Mutating a minibinder against a Succinivibrio CesT family protein

The target is a Tir chaperone protein (CesT) family protein from Succinivibrio.

Target sequence: MKSKEIIDKINELTGLELNLSNDGSVNFVYDERNVLLHFEEDLGICIIYVELTTLSPAAVSAVIPRLLEANFLFLQTNGGALSFQKDTRMVSLNFMVPCSEQTDSDGFIDILNRDLSTADEWTQKVKNMNDEIMSYRKKGTNQTNGISTGDTASQQQFSAYNFMNV

Starting binder sequence: MSEEESLIKDPDTGVPMGAPVGSPPYVKYLRYRIKKEFERLLKVAEEEDKEEMRKRLEEMWNDPEELRELLYELRNRPSDEVIEYLLS

In silico complex, binder last:
């Protein structure tokens, strides 16, 4: 089983004691965040799921369009798909990687490392998006009616929520 | 990007993911990552909160399990929620 061979190699390299569940999945922690590998043997693929960070409730509506824009042709994500789970507000990356009996296990590990690095970069990008939105919402909460009616800063605050500035 | 140091890359410290919590290499990893994330957190925090935030980090600095929990919060939660966690 290619999946077992890969898991054994991960255990050897990391000192972890990972075991595939009956459905072909395994969780482990990378840099204090969850990683899931799910092997679909019938399709010859592995789904690599990496959790990035949660969004503040007030930032969700402003960040989601930026995530969709980032998914364009998978160019900025190295083939991964940014996704959002509403119930937890978790942003994650999902990669679909070839994994059949023909797959070179060392080559799979190289892809896994690249995908984990991509996830680390996107964690910072998503956190920055969230912090920017939360900073502007805090300033908006402190505004008075007088500031809003006569102040160019009010227009700048709305403009800062515009995803075109990403 | 060094594959010899870890499948799970940690190019700055070289700590393998399976290292025991509380071991010197793992504590070095925790402190390194926390310092970087904490500096970012301070940039977005209210000025009046920063002194207490630093004090709380100093209280945790020699407790590997508290540092591990803090790093989880720093990695997985937005800055405003981590600040609330620290100040609680």
């Amino acid at each position: 089983m290619k999946s077992k061979e890969i898991i054994d190699k991960i255990n050897e390299l990391t000192g972890l004691e990972l075991n595939l569940s009956n459905d072909g999945s395994v969780n482990f922690v990378y840099d204090e965040r969850n990683v899931l590998l799910h092997f679909e043997e019938d399709l010859g693929i592995c789904i690599i799921y990496v959790e990035l960070t949660t969004l503040s409730p007030a930032a969700v509506s402003a960040v989601i369009p930026r995530l969709l824009e980032a998914n364009f042709l998978f160019l900025q994500t190295n083939g991964g798909a940014l996704s959002f789970q509403k119930d937890t507000r978790m942003v994650s990356l999902n990669f679909m990687v070839p994994c059949s009996e023909q797959t070179d296990s060392d080559g799979f590990i190289d892809i896994l490392n690249r995908d984990l690095s991509t996830a680390d970069e996107w964690t910072q990008k998503v956190k920055n998006m969230n912090d920017e939105i939360m900073s502007y919402r805090k300033k908006g909460t402190n505004q008075t009616n007088g500031i809003s009616t006569g102040d160019t800063a009010s227009q700048q605050q709305f403009s800062a929520y515009n995803f075109m500035n990403v | 990007m060094s594959e010899e140091e870890s499948l799970i890359k940690d190019p700055d410290t070289g700590v393998p993911m399976g290292a025991p919590v509380g071991s010197p290499p793992y504590v070095k990893y925790l402190r390194y990552r926390i310092k970087k994330e904490f500096e970012r957190l301070l940039k977005v925090a209210e000025e009046e909160d920063k002194e207490e935030m630093r004090k709380r980090l100093e209280e945790m600095w020699n407790d590997p399990e508290e540092l591990r929990e803090l790093l989880y919060e720093l990695r997985n939660r937005p800055s405003d929620e981590v600040i609330e966690y620290l100040l609680s």

All structures and effects on binding described here are computed predictions rather than measurements.

Step 1 changes binder arginine 68 to tyrosine and asparagine 76 to glutamate. Arg68 forms a salt bridge with target Glu32, while Asn76 hydrogen bonds to that residue's backbone and, through its own backbone, to target Thr53 and Thr54. Against the parent, meaning the best design so far, the pair is predicted to give a poorer binder. No reliable pose emerges, but losing a positive charge and adding a negative one near Glu32 could both hurt.

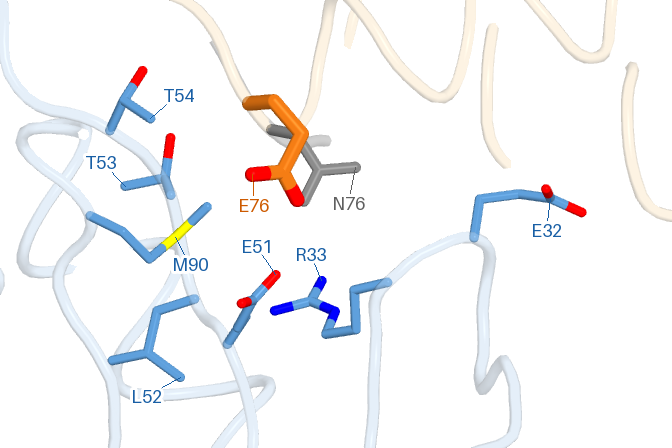
Asparagine 76 to glutamate on the parent's pose, with the old side chain gray, the new one orange, and target residues, including Glu32 and Thr54, blue. Throughout, dashed lines are the polar contacts of just the one model drawn; only those that persist from model to model count as bonds in the text.

Step 2 changes asparagine 76 to aspartate alone, at the same contact with target Glu32, Thr53 and Thr54. As modeled, this appears to impair binding, and the binder cannot be placed with confidence. Aspartate is similar in size but cannot donate the amide's hydrogen bond, and its charge probably suits Glu32 poorly.

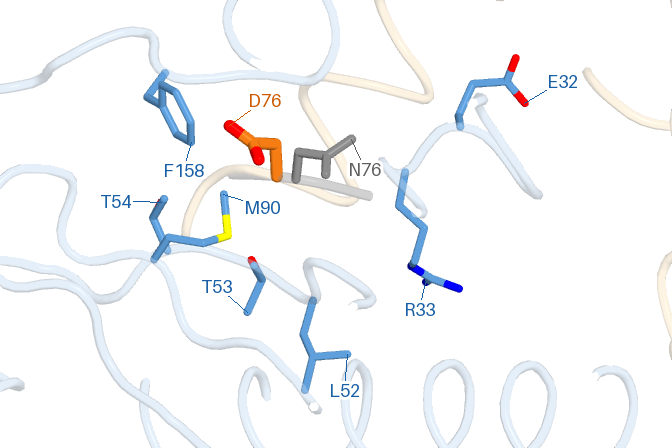
Asparagine 76 to aspartate, with target Glu32, Thr53 and Thr54.

Step 3 alters the binder by glutamate 81 to proline, replacing the salt bridge partner of target Arg89. Its predicted grip is thereby loosened, and the pose is uncertain. Beyond removing the charge, proline may disturb the binder's fourth helix.

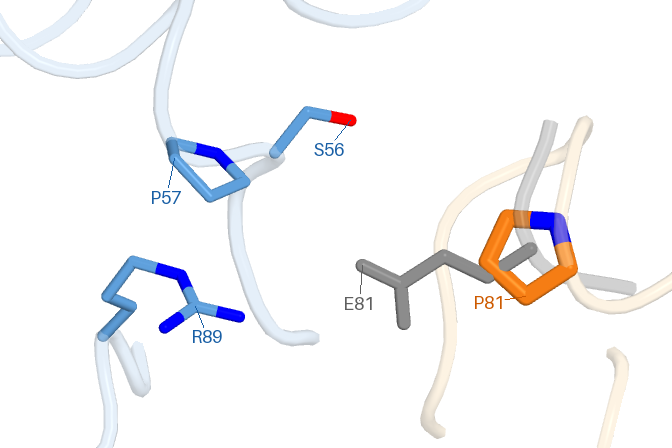
Glutamate 81 to proline, with target Ser56, Pro57 and Arg89.

Step 4 combines leucine 7 to proline with glutamate 46 to glutamine. Leu7 grazes a target patch around Leu13 and Thr14, and Glu46, in a loop, pairs with target Lys138. Set against the parent, the variant has about the same computed binding and is not kept. The pose shifts, Pro7 only brushes Leu13, and Gln46 has no stable partner, suggesting that this salt bridge is dispensable.

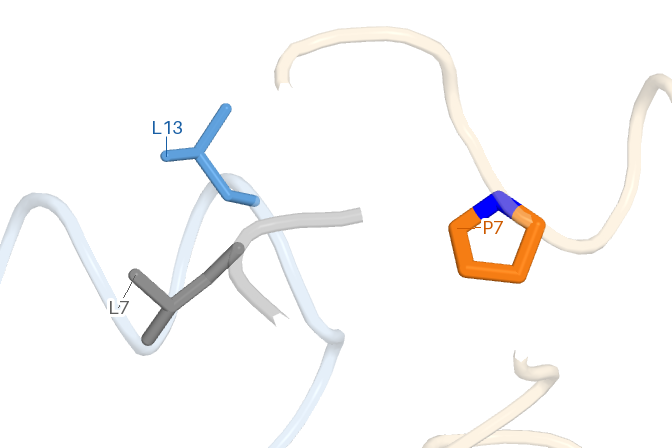
Leucine 7 to proline near target Leu13, with the parent laid onto the new pose.

Step 5 changes binder arginine 33 to glutamate and asparagine 76 to isoleucine. Arg33, in the first helix, forms salt bridges with target Asp31 and Asp120, and Asn76 bonds to target Glu32, Thr53 and Thr54. The mutations appear to impair predicted binding, leaving no trustworthy pose. Either repulsion from the aspartates or loss of the amide could be responsible.

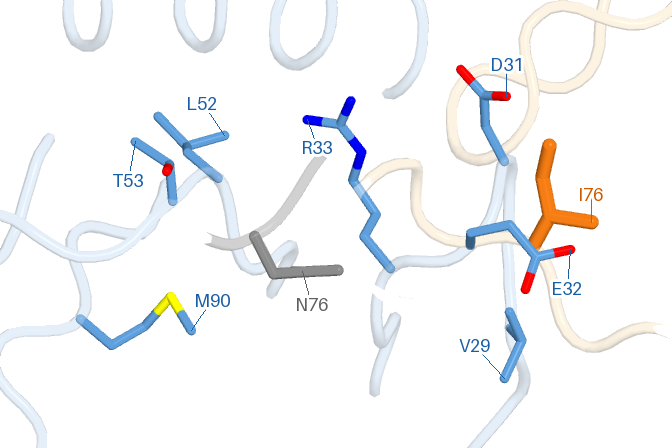
Asparagine 76 to isoleucine on the parent's pose, with target Glu32, Leu52 and Thr53.

Step 6 pairs lysine 9 to isoleucine with arginine 33 to leucine. Binder Lys9 rests against target Asn113, and binder Arg33 engages target Asp31 and Asp120. The variant is predicted to be a worse binder than the parent. Its contacts are unresolved, though leucine could not replace arginine's salt bridges.

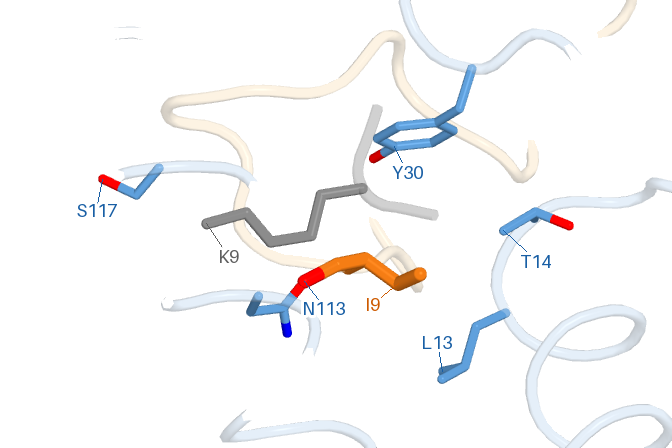
Lysine 9 to isoleucine, with target Tyr30, Asn113 and Ser117.

Step 7 changes arginine 75 to aspartate in the binder's third helix. Arg75 also pairs with target Asp31 and Asp120, while lying near the target's own Arg33. Against the parent, the mutation is expected to leave a poorer binder, and no dependable pose results. The target's acids probably outweigh its nearby arginine, making a negative charge unwelcome.

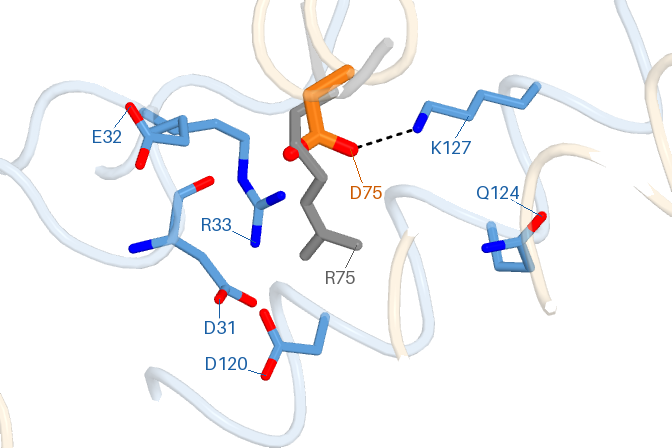
Arginine 75 to aspartate, with target Asp31, Arg33 and Asp120.

Step 8 changes glycine 18 to glutamate and proline 78 to lysine. Gly18 shares a backbone hydrogen bond with target Thr14, and Pro78 lies against target Thr54 and Ser56. Modeled together, they appear to weaken binding, and the binder's placement is unclear. Glycine and proline both have unusual backbone preferences, so either replacement could alter the local shape.

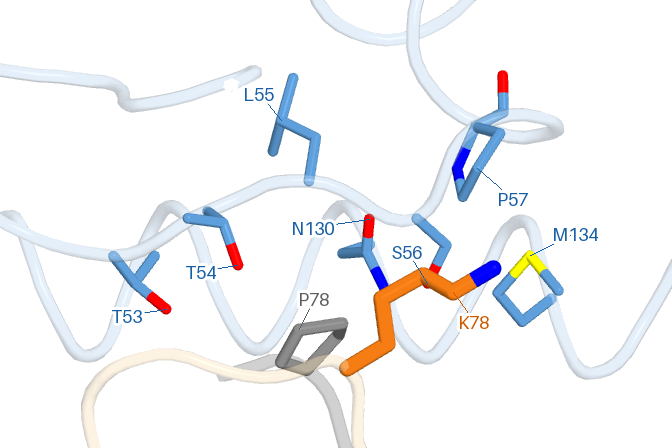
Proline 78 to lysine on the parent's pose, with target Thr54 and Ser56.

Step 9 alters the binder by tyrosine 26 to phenylalanine and arginine 40 to asparagine. Tyr26 hydrogen bonds to target Glu32, while Arg40 bonds to target Asn128 and pairs with Asp131. The predicted grip stays about as it was, so the parent is retained. Both new residues only skim the target. In a shifted pose, binder Arg75 gains a backbone bond to target Thr53 and binder Gly18 loses its bond to Thr14. Neither replaced side chain seems essential.

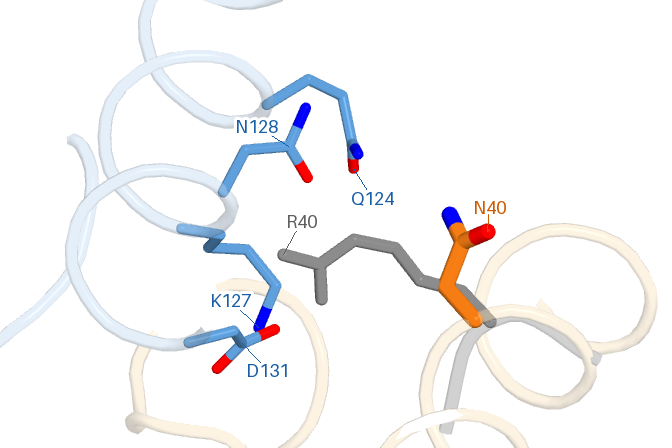
Arginine 40 to asparagine, with target Gln124, Asn128 and Asp131.

Step 10 changes binder arginine 33 to histidine and arginine 75 to alanine, replacing both partners of target Asp31 and Asp120. Set against the parent, computed binding is inferior, with no credible pose. Alanine and a mostly neutral histidine probably leave those acids without compensating charge.

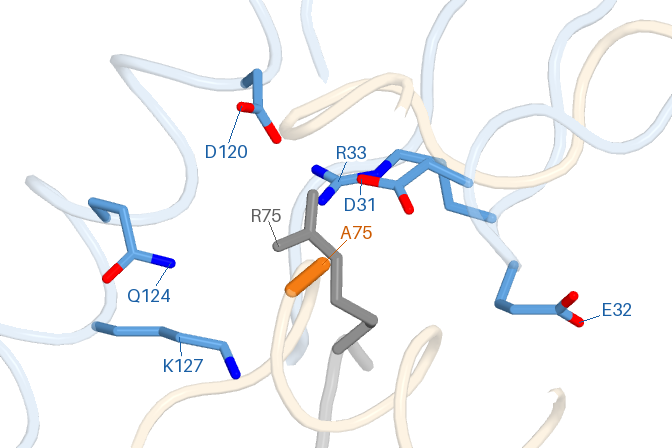
Arginine 75 to alanine on the parent's pose, with target Asp31 and Asp120.

Step 11 changes binder arginine 33 to tyrosine and arginine 40 to aspartate. The former reaches target Asp31 and Asp120, the latter Asn128 and Asp131. The pair appears to impair modeled binding, and its contacts cannot be assigned. Aspartate may repel Asp131, but losing binder Arg33 could also explain the result.

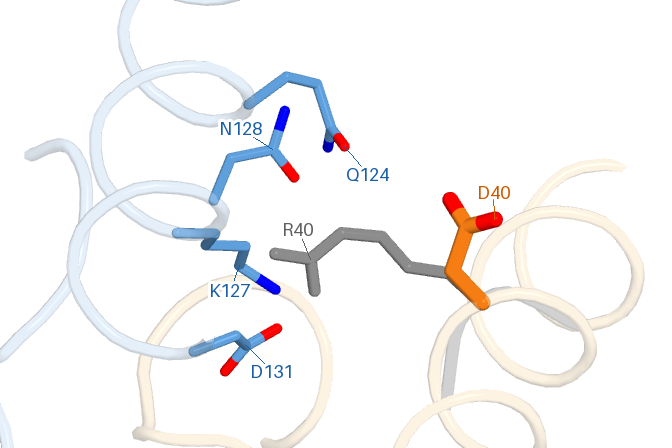
Arginine 40 to aspartate on the parent's pose, with target Asn128 and Asp131.

Step 12 changes glutamate 46 to tyrosine and glutamate 81 to alanine, the partners of target Lys138 and Arg89 respectively. The variant is predicted to be about as good a binder as the parent and is not carried forward. The pose shifts, Tyr46 leans on Lys138, Ala81 makes no lasting contact, and binder Ile8 meets target Thr14. Tolerance of alanine suggests that proline's backbone effect was the problem in step 3.

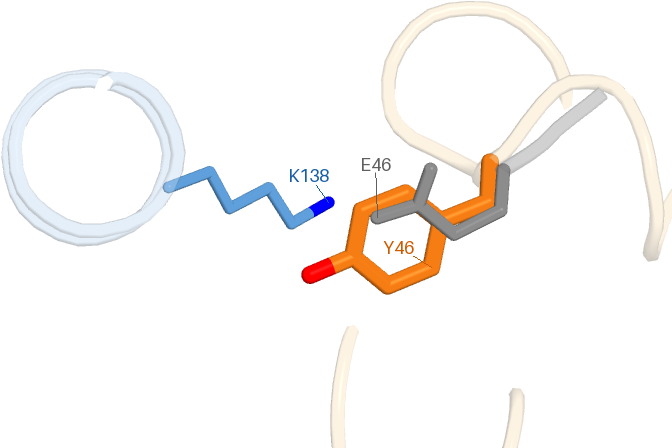
Glutamate 46 to tyrosine, with target Lys138.

Step 13 changes proline 78 to leucine, in the loop resting on target Thr54 and Ser56. Against the parent, this is predicted to give a poorer binder, without a well-defined pose. As may be true in step 8, a larger, more flexible residue probably cannot reproduce the ring's fit or hold the loop's shape.

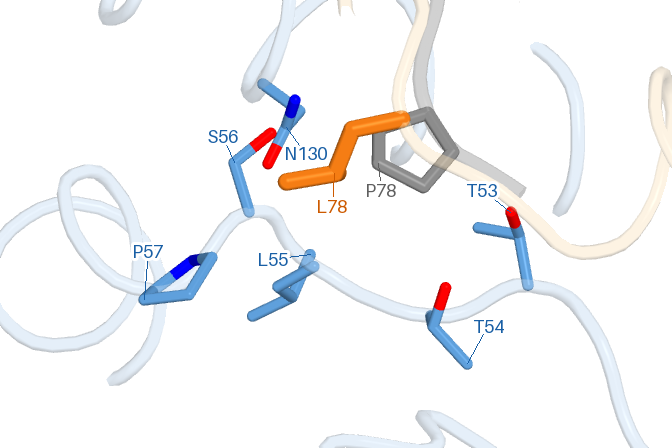
Proline 78 to leucine on the parent's pose, with target Thr54, Leu55 and Ser56.

Step 14 changes tyrosine 72 to arginine and asparagine 76 to glutamine. Tyr72 sits against target Glu32, and Asn76 bonds to Glu32, Thr53 and Thr54. Modeled together, they appear to enhance binding, and this variant becomes the parent. In a shifted pose, Arg72 only grazes Glu32 and Gln76 keeps the backbone bonding to Thr54. Binder Arg75 gains a backbone bond to Thr53 but loses target Asp120, while binder Ile8 and Arg68 settle against target Thr14 and Glu32 respectively. Added positive charge and a retained neutral amide plausibly suit this acidic loop, but neither mutation can be credited alone.

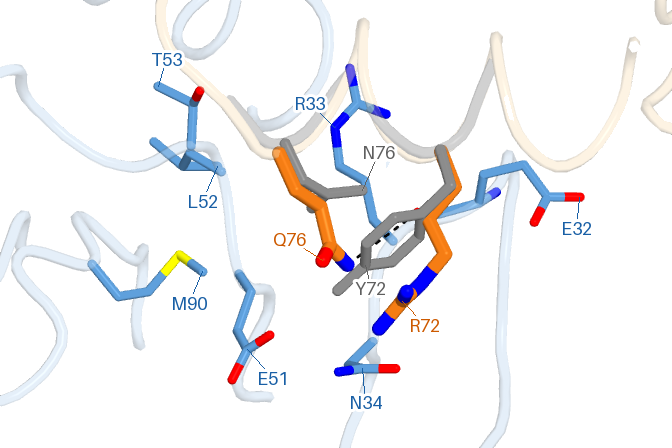
Asparagine 76 to glutamine and tyrosine 72 to arginine, with target Glu32, Arg33 and Thr53.

Step 15 alters the binder by arginine 40 to asparagine and arginine 75 to valine. Arg40 now contacts target Lys127, Asn128 and Asp131, and Arg75 contacts target Asp31, Arg33 and Thr53. The predicted grip is greatly loosened, and no convincing pose remains. Since Asn40 is tolerated in step 9, albeit in a different background, losing Arg75 is the likelier cause.

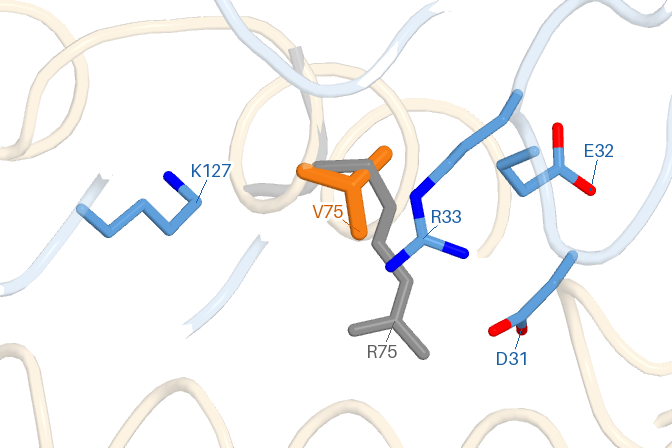
Arginine 75 to valine on the parent's pose, with target Asp31, Glu32 and Arg33.

Step 16 changes aspartate 80 to glutamate, where the fourth helix hydrogen bonds to target Ser56. Set against the parent, computed binding is superior, and the mutation is kept. Glu80 still bonds to Ser56 as the pose shifts and binder Ile8 leaves target Thr14. The longer side chain may allow better geometry, though the contacts do not clearly explain the gain.

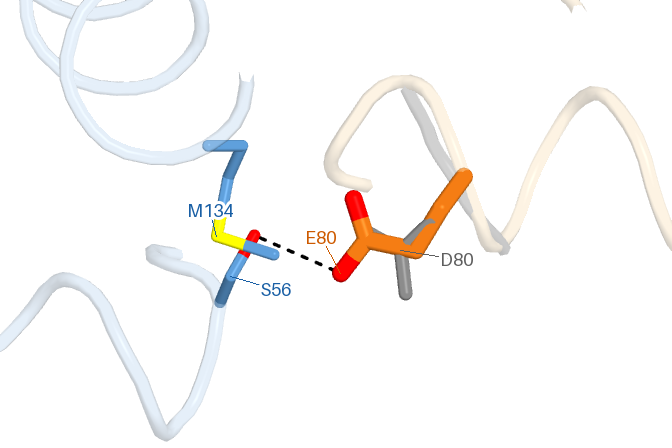
Aspartate 80 to glutamate near target Ser56 and Met134, with the parent laid onto the new pose.

Step 17 changes glutamate 5 to valine and leucine 74 to phenylalanine. Glu5, in the first strand, has no consistent target contact, and the backbone of Leu74 bonds to target Lys127. The pair appears to improve predicted binding, and both are carried forward. Val5 nestles against target Gly15 and Leu16, while Phe74 keeps the backbone bond. As the pose shifts, binder Leu7 meets target Phe28 and bonds backbone to backbone with Asp31, binder Lys9 meets target Tyr30, and binder Gly18 releases Thr14. Valine is nonpolar and favors strands, so it may seat this segment better, although Phe74 could also contribute.

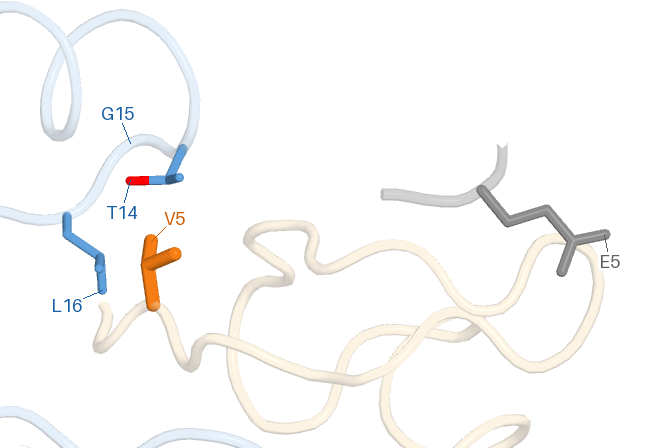
Glutamate 5 to valine near target Thr14, Gly15 and Leu16, with the parent laid onto the new pose.

Step 18 changes arginine 72 to tyrosine and arginine 75 to lysine. Arg72 now forms a salt bridge with target Glu32, while Arg75 pairs with target Asp31 and lies along target Glu32 and Arg33. The variant is predicted to be a far worse binder than the parent and is dropped. Tyr72 touches Glu32 and hydrogen bonds to target Asn34, and Lys75 pairs with Asp31 and Asp120 but lacks arginine's packing. Binder Val5, Lys9 and Pro16 lose contact with target Gly15, Tyr30 and Asn113 respectively. Losing the charge at 72, arginine's broad tip at 75, or both may unsettle the wider interface.

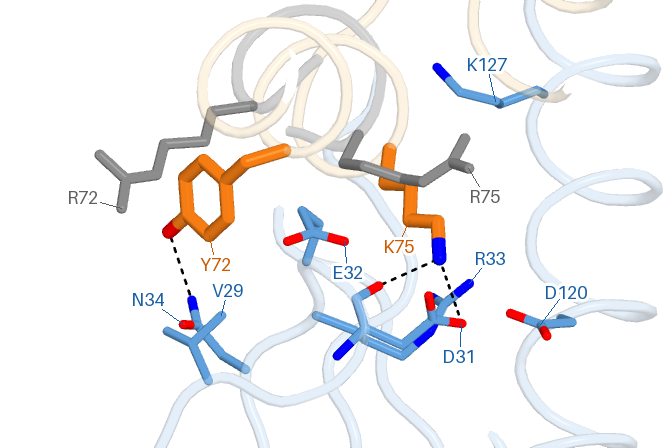
Arginine 75 to lysine and arginine 72 to tyrosine, with target Asp31, Glu32, Asn34 and Asp120.

The best design comes from step 17 and is predicted to bind far better than the start. It carries glutamate 5 to valine, tyrosine 72 to arginine, leucine 74 to phenylalanine, asparagine 76 to glutamine and aspartate 80 to glutamate.

Final binder sequence: MSEEVSLIKDPDTGVPMGAPVGSPPYVKYLRYRIKKEFERLLKVAEEEDKEEMRKRLEEMWNDPEELRELLREFRQRPSEEVIEYLLS

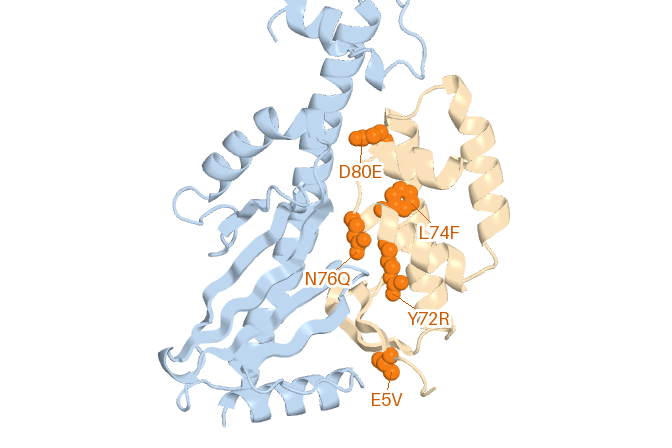
The whole final complex, with the target pale blue, the binder pale orange, and side chains that differ from the start as orange spheres.

The predictions favor a binder that meets target Asp31 and Glu32 with arginines at 68, 72 and especially 75, where every replacement tried accompanies weaker computed binding. Along target Thr54 to Ser56, they favor a neutral amide at binder position 76, proline at 78 and glutamate over aspartate at 80. They also favor a first strand lying against the target, with Val5 on Gly15 and Leu16 and Leu7 on Phe28 and Tyr30, though valine is tested only together with Phe74.

The salt bridges from binder positions 40, 46 and 81 seem more negotiable. Replacing binder Arg33 calls for caution, although it is only tested in pairs and is not among the final contacts. The predictions argue most directly against an acid at 75 or 76, leucine in place of Pro78, and proline at 81 in the fourth helix.